# Substitutions in a nanobody against CwlK

Target, the peptidoglycan L-alanyl-D-glutamate endopeptidase CwlK: MDKVTQDRIKLLHPKVRDEVSKIVNEANNLLTKHSQIRIVQGLRTIEEQNDLYAQGRTKQGKKVTNAKGGSSFHNYGLAVDFCLLIDDKEISWNMAKDYDEDGKADWTEVVEVFKKYGWEWGGNWSSIKDYPHFQKTFGYTWQKLLDKYNKSDFISGTKYVNI

Starting nanobody: QVQLQESGGGLVQAGGSLRLSCAASGRISRDYIIGWFRQAPGKEREFVAAVLLIDGSTYYADSVKGRFTISRDNAKNTVFLQMNSLKPEDTAVYYCAGVLASLFPRGSYGGLYWGKGTQVTVSS

Folding the sequences together gives this model.
Amino acid sequence: MDKVTQDRIKLLHPKVRDEVSKIVNEANNLLTKHSQIRIVQGLRTIEEQNDLYAQGRTKQGKKVTNAKGGSSFHNYGLAVDFCLLIDDKEISWNMAKDYDEDGKADWTEVVEVFKKYGWEWGGNWSSIKDYPHFQKTFGYTWQKLLDKYNKSDFISGTKYVNI
Amino acid sequence: QVQLQESGGGLVQAGGSLRLSCAASGRISRDYIIGWFRQAPGKEREFVAAVLLIDGSTYYADSVKGRFTISRDNAKNTVFLQMNSLKPEDTAVYYCAGVLASLFPRGSYGGLYWGKGTQVTVSS
């Protein structure tokens, strides 16, 4: 597991950190030759999301998102986006490439491991698809999680919502 | 606000080399990529190469792989594109851009940092 991925896993919601680490290690064992998982985005705090939303509205620049802070499972550390890291040097979003030459696309192998652990894949969404994205909701909507956040319903000493 | 400034364009014969620079005038989060894009007359802007600021990992378009090398100098807040074995088809305005890495595969480049461009002309 590369250092960037390790550091990003440590910032996820405490309830999912060990499971994501296990998923990444299991998926990397399937991808043994040239490729491994790179977590590109884990936690994006509500404050960070609001800063992105403000760009091109109340701050200078062009709009980069229509999502306000709290409307993404990334804001609660319950989602990850991934890409492939090739030979510790290149990154790839090539969903069809079989880098380990085992007859199956590496992207598909990663998706299967996340799904095995009960994670929701953005590639299965009926409207806008998000093929790098996985989330584990524990039965909550983002609206419910935001309500907990606004009521300061946190794990003691943190800003992770109690779930 | 961060500004990006491209330099190093010019006229070169086919088979020649050029080195482009992209200097940032402010701090960019390590969660960003800095990428090079190009636009030939009458064509859409296309991706060329990118580098992740967090660890220096690279990404290349197939059309330039093996000929172009992207690199960075963190001390000078600068990204470079070394272009070797240039072809007339590489003639374009080259733009430097900063994009959140998580947004890059979704095509959501709007509102992120863009330079003004530098002309590269490759003569046969």
């Amino acid at each position: 597991m590369d250092k960037v991925t390790q550091d990003r896993i440590k910032l996820l919601h405490p309830k999912v950190r060990d499971e994501v680490s296990k998923i990444v290690n299991e998926a990397n064992n399937l991808l043994t030759k040239h490729s491994q998982i790179r977590i590109v985005q884990g936690l994006r705090t509500i404050e960070e999301q609001n800063d992105l939303y403000a760009q091109g509205r109340t701050k200078q620049g062009k709009k980069v998102t229509n999502a306000k802070g709290g409307s993404s499972f990334h804001n609660y550390g319950l989602a990850v986006d991934f890409c492939l890291l090739i030979d510790d040097k290149e990154i790839s979003w090539n969903m069809a490439k079989d880098y380990d030459e085992d007859g199956k696309a590496d992207w598909t192998e990663v998706v299967e491991v996340f799904k095995k652990y009960g994670w929701e894949w953005g590639g299965n969404w009926s409207s806008i698809k998000d093929y790098p994205h996985f989330q584990k909701t524990f039965g909550y909507t983002w609206q419910k999680l935001l309500d907990k956040y606004n009521k300061s319903d946190f794990i003691s000493g943190t800003k992770y919502v109690n779930i | 606000q961060v500004q990006l400034q491209e330099s190093g364009g010019g006229l070169v014969q086919a088979g020649g080399s050029l080195r482009l620079s992209c200097a940032a005038s402010g701090r960019i989060s390590r969660d960003y990529i800095i990428g090079w894009f190009r636009q030939a007359p009458g064509k859409e802007r296309e991706f060329v190469a990118a580098v992740l600021l967090i660890d220096g990992s690279t990404y290349y378009a197939d059309s330039v792989k093996g000929r172009f090398t992207i690199s960075r100098d963190n001390a000078k807040n600068t990204v470079f594109l070394q272009m070797n074995s240039l072809k007339p088809e590489d003639t374009a305005v080259y733009y430097c851009a900063g994009v959140l890495a998580s947004l890059f595969p979704r095509g959501s480049y709007g509102g992120l940092y863009w330079g003004k461009g530098t002309q590269v002309t490759v003569s046969s």

Numbering is sequential along each chain, not by an antibody scheme. The binder's CDR2 ran alongside the target strand K89–S92, while CDR3 reached target W93, D130 and P132. Binder D31, D55 and K65 formed salt bridges with target R8, R38 and E90, respectively. All structures and outcomes here were computed, not measured.

## Round 1: S57A/T58E

In CDR2, S57 grazed target R38, L85, K89 and I91, and T58 made backbone hydrogen bonds with the last two. Predicted binding by the variant surpassed that of the starting design, making it the running best. E58 kept those bonds, which need no particular side chain. A57 may have suited its largely nonpolar surroundings better.

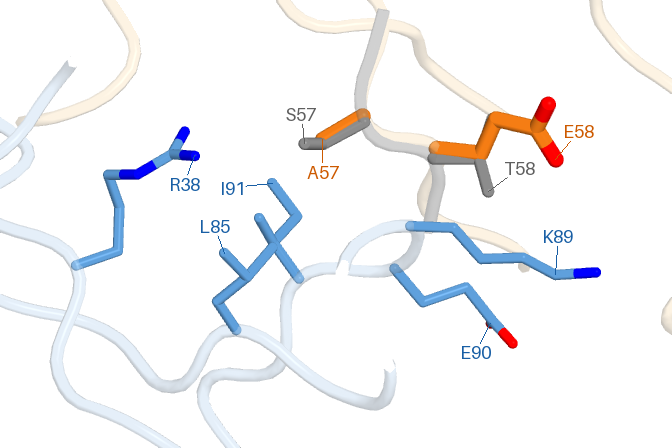
S57A/T58E near target L85, K89 and I91, with old side chains gray, new ones orange and target residues blue. The close-ups each come from a single predicted structure, whose polar contacts are dashed; the text counts only contacts that most of the models share.

## Round 2: D31W/A57L/Y59I

D31 in CDR1 paired with target R8, A57 brushed the target strand, and Y59 rested against target I91 and W93. The modelled complex was likely far looser than with the running best. W31 met target Q41 and E48, L57 packed closer, and I59 kept tyrosine's partners. Losing the R8 salt bridge and binder S102's hydrogen bond to target R44 may have outweighed the gains.

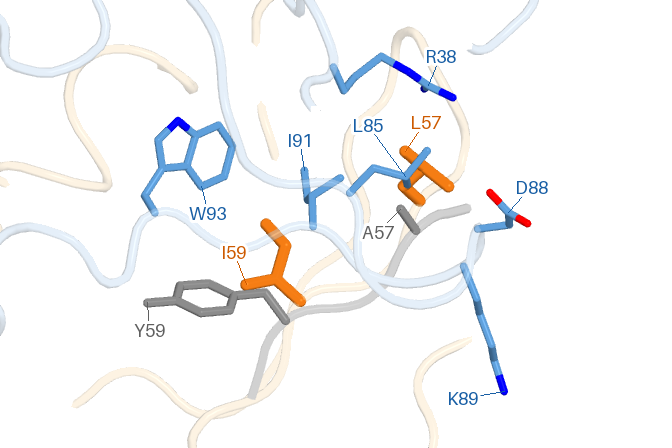
A57L/Y59I near target L85, I91 and W93.

## Round 3: A57N/L100Y

A57 lightly touched the target strand, and L100 in CDR3 leaned against target L52. The variant was annotated as probably a worse binder. N57 gained hydrogen bonds to target R38 and the strand backbone, and Y100 to target Q41 and R44. These may not have repaid the cost of stripping water from polar groups.

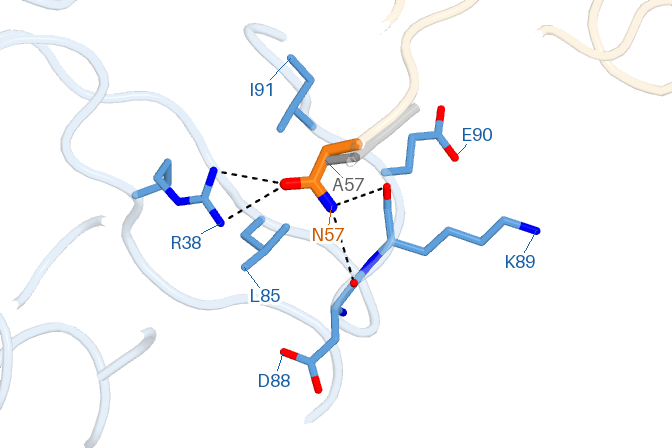
A57N near target R38, D88 and K89.

## Round 4: E58T/P105G

E58 bonded to the target strand's backbone, and P105 in CDR3 sat against target W93 and P132. Judged against the running best, the pair conferred essentially no predicted change and was not kept. T58 retained the backbone bonds, while G105 made only light contact, suggesting that proline's packing was dispensable.

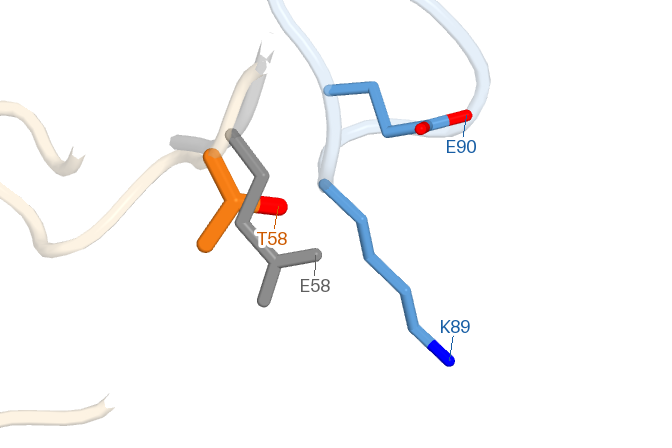
E58T near target K89 and E90.

## Round 5: Y59Q/P105G/R106K

Y59 and P105 both lay against target W93, and R106 formed a salt bridge with target D130. Following these substitutions, predicted binding was enhanced, and all three were carried forward. Q59 and G105 made only light contacts, but K106 bridged both target D81 and D130 and lay against P132. Engaging both carboxylates plausibly helped, although R106K was not tested alone.

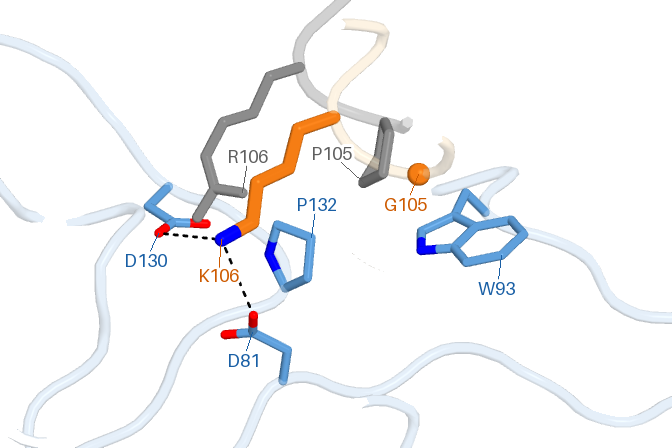
P105G/R106K near target D81, W93, D130 and P132.

## Round 6: D31S/F104S

D31 paired with target R8, and F104 nestled against target W93. The predicted effect was entered as strongly unfavorable. No reliable complex emerged, so new contacts could not be read. Removing a salt bridge and aromatic packing together probably cost too much.

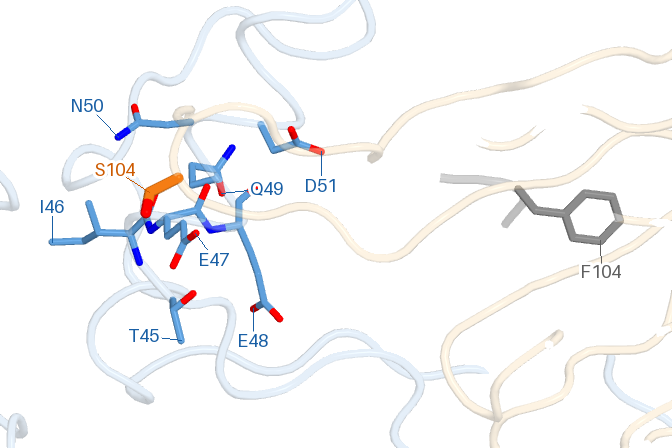
F104S, overlaid on the earlier design's pose, with target T45–D51.

## Round 7: D31K/G111E/L112V

D31 bridged to target R8. In CDR3, G111 skimmed target Q55 and Q60, and L112 rested against that same Q55. Predicted binding by the variant trailed far behind that of the running best. Its placement was uncertain. Repulsion between K31 and target R8 was one plausible cause.

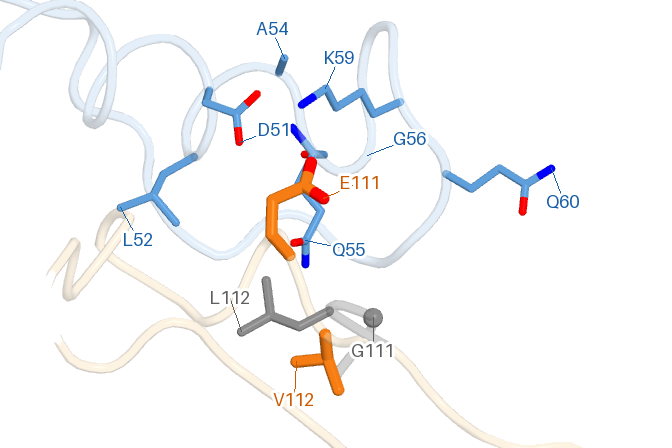
G111E/L112V, overlaid on the earlier design's pose, near target Q55 and Q60.

## Round 8: Q59Y/S102A

Q59 brushed target I91 and W93, while S102 sat loosely among target V40, Q41, R44 and D81. The modelled complex was likely about as tight as with the running best, which stayed. Y59 regained packing along target I91–W93 and A102 settled against target Q41, with no evident net benefit.

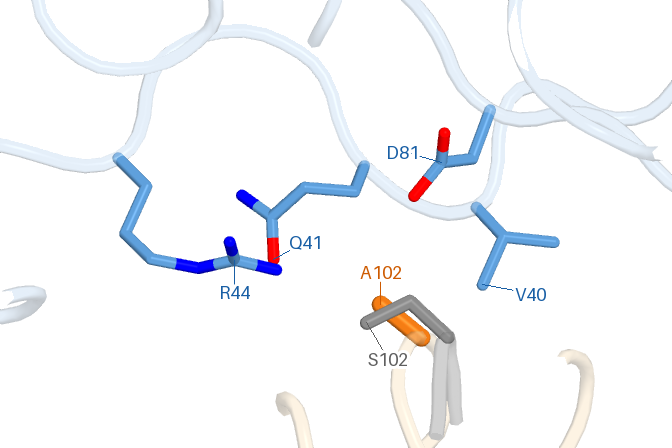
S102A near target V40, Q41, R44 and D81.

## Round 9: Q59Y/A101L/G111Y

Q59 grazed target I91 and W93, A101 target V40 and W93, and G111 target Q55 and Q60. The prediction marked this as probably a much worse binder. No dependable arrangement was found. Since Y59 had been tolerated, crowding at 101 or 111 seemed the likelier cause.

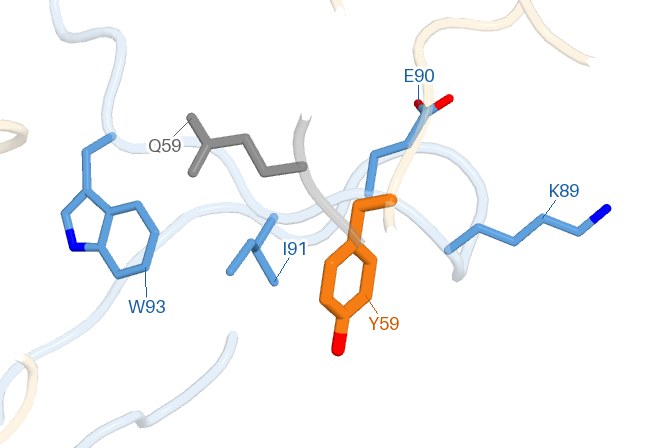
Q59Y near target I91 and W93.

## Round 10: V99G/S108R

In CDR3, V99 had no consistent target contact, and S108 just reached target V64. Judged against the running best, the pair conferred improved predicted binding and was kept. G99 also lacked steady contact, R108 only brushed target I128, and binder R27 came near the like-charged target K59. These contacts did not explain the gain.

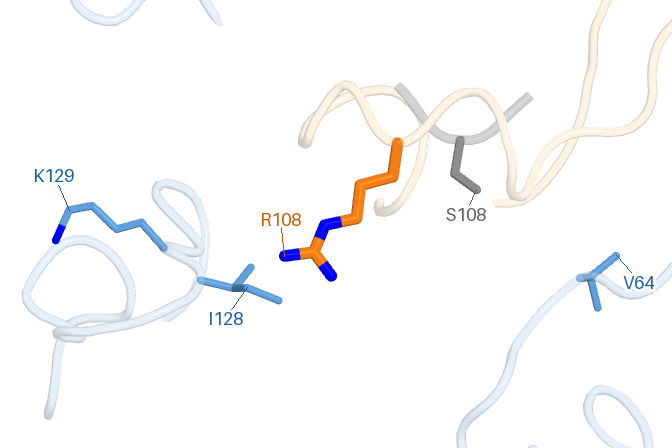
S108R near target V64, I128 and K129.

## Round 11: D55T/S102Q

D55 in CDR2 lay against target V4 and paired with target R38. S102 lightly touched target V40, Q41, R44 and D81. Following the substitutions, predicted binding was sharply reduced, and the binder could not be placed reliably. The lost charge, glutamine's extra bulk or both may have been responsible.

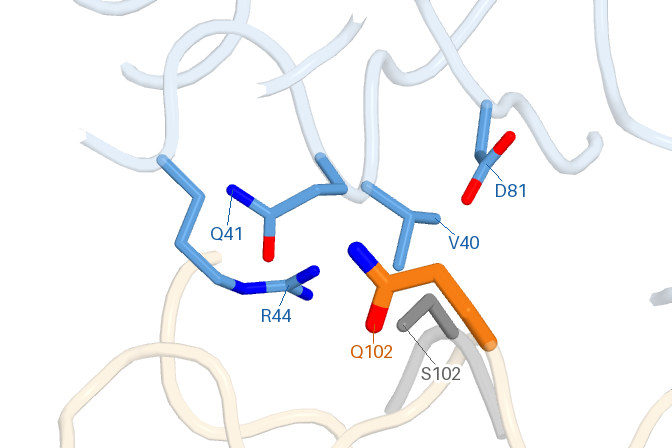
S102Q, overlaid on the earlier design's pose, near target Q41, R44 and D81.

## Round 12: Q59Y/R108N

Q59 skimmed target I91–W93, and R108 target I128. The predicted effect was listed as roughly null, and neither substitution was kept. Y59 packed more closely, N108 grazed target V64, and S102 hydrogen-bonded to target R44. Binder E58 approached the like-charged target E90, possibly offsetting any gain.

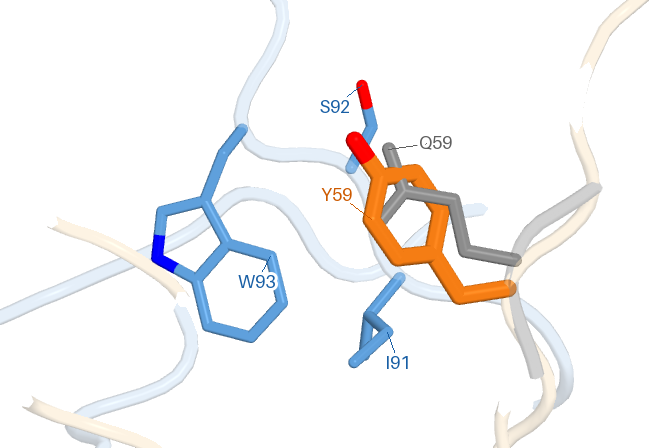
Q59Y near target I91, S92 and W93.

## Round 13: D31I/I54T

D31 and I54 held the target's first helix, at R8 and V4 respectively. Predicted binding by the variant fell far short of the running best, with no trustworthy complex to inspect. Swapping a charge for a hydrocarbon, and a hydrocarbon for a polar group, probably mismatched both partners.

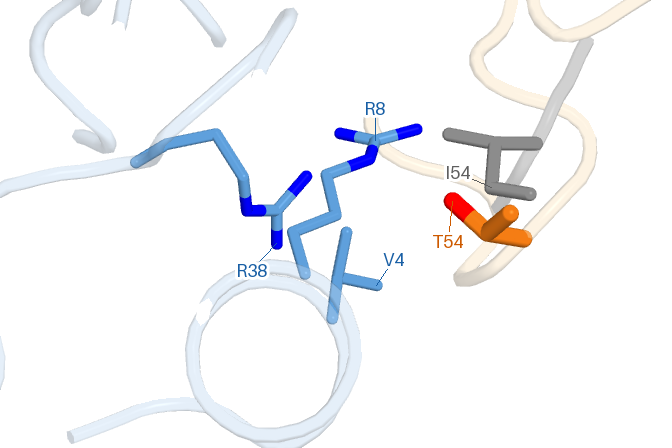
I54T near target V4, R8 and R38.

## Round 14: G105P/K106R

G105 brushed target W93 and P132, while K106 bridged target D81 and D130. The modelled complex was likely looser than with the running best. P105 restored close packing, but R106 paired only with target D130. Together with round 4, this suggested that lysine's bridge to target D81 mattered.

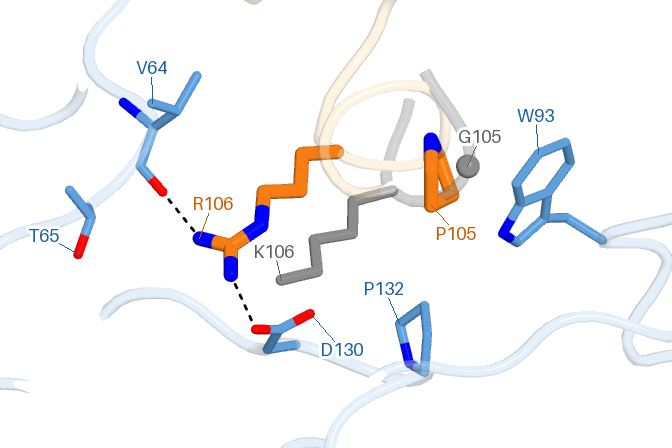
G105P/K106R near target W93, D130 and P132, with the old binder overlaid on the new pose.

## Round 15: S102A/R108N

S102 grazed target V40, Q41, R44 and D81, and R108 target I128. The change was annotated as probably neutral for predicted binding and was not kept. A102 had the same light contacts, and N108 had none that persisted. Neither the hydroxyl nor the charge seemed essential, hinting that V99G contributed in round 10.

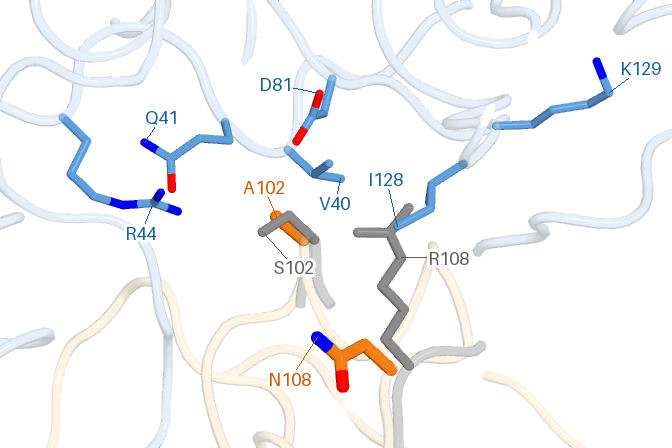
S102A/R108N near target Q41, R44 and I128.

## Round 16: A101G/G111T

A101 lightly touched target V40 and W93, and G111 target V64. Judged against the running best, the pair conferred diminished predicted binding. G101 made only glancing contacts, while T111 pressed against target L52 and V64. The contacts left the loss unexplained, though exchanging glycines may have altered the loop's preferred shape.

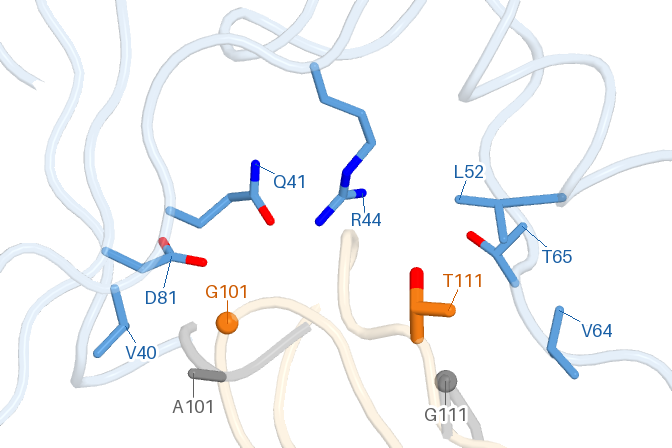
A101G/G111T near target V40, L52 and V64, with the old binder overlaid on the new pose.

## Round 17: I54T/G105N

I54 rested against target V4, and G105 skimmed target W93 and P132. Following the substitutions, predicted binding was greatly reduced. Both new residues packed against those same partners, and T54 hydrogen-bonded to target R8 and N105 to the backbone of target F82. Burying polar groups beside nonpolar surfaces may have cost more than the bonds returned.

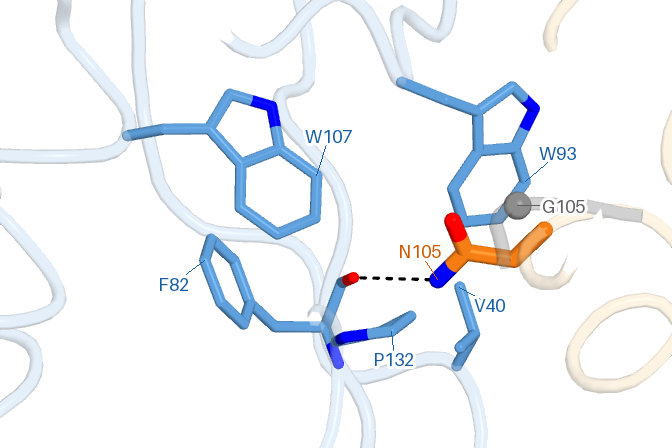
G105N near target F82, W93 and P132.

## Final design

The best design came from round 10 and carried S57A/T58E/Y59Q/V99G/P105G/R106K/S108R. It was predicted to bind far better than the start, through a confidently modelled interface.

Final sequence: QVQLQESGGGLVQAGGSLRLSCAASGRISRDYIIGWFRQAPGKEREFVAAVLLIDGAEQYADSVKGRFTISRDNAKNTVFLQMNSLKPEDTAVYYCAGGLASLFGKGRYGGLYWGKGTQVTVSS

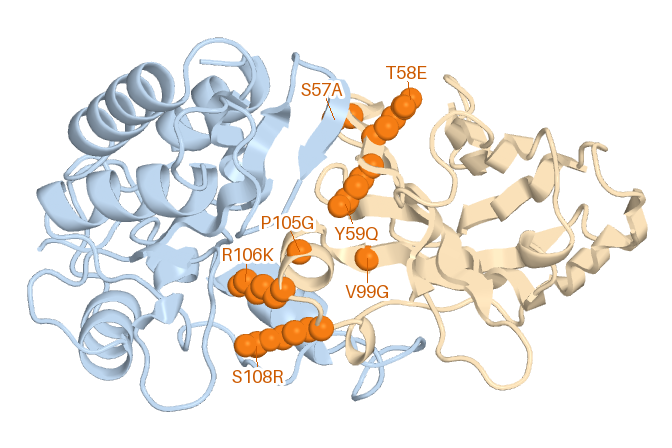
The final complex, with the target pale blue, the binder pale orange and side chains that differ from the start as orange spheres.

## What the predictions favor

The predictions favored matched charges: binder D31 and D55 facing target R8 and R38, and lysine at 106 engaging target D81 and D130. Nonpolar binder L52, I54 and F104 covered target I91, V4 and W93, respectively. Position 58 held the target strand through its backbone, with either glutamate or threonine.

Small residues were preferred at binder positions 57, 101, 102 and 111, and the best design had glycine at 99 and 105. Positions 59 and 108 tolerated some variety.

Every variant replacing binder D31, I54, D55 or F104 fared far worse, although none of these changes was tested alone. The predictions argued for leaving those residues intact, and against adding bulk or interface polar groups merely to gain contacts.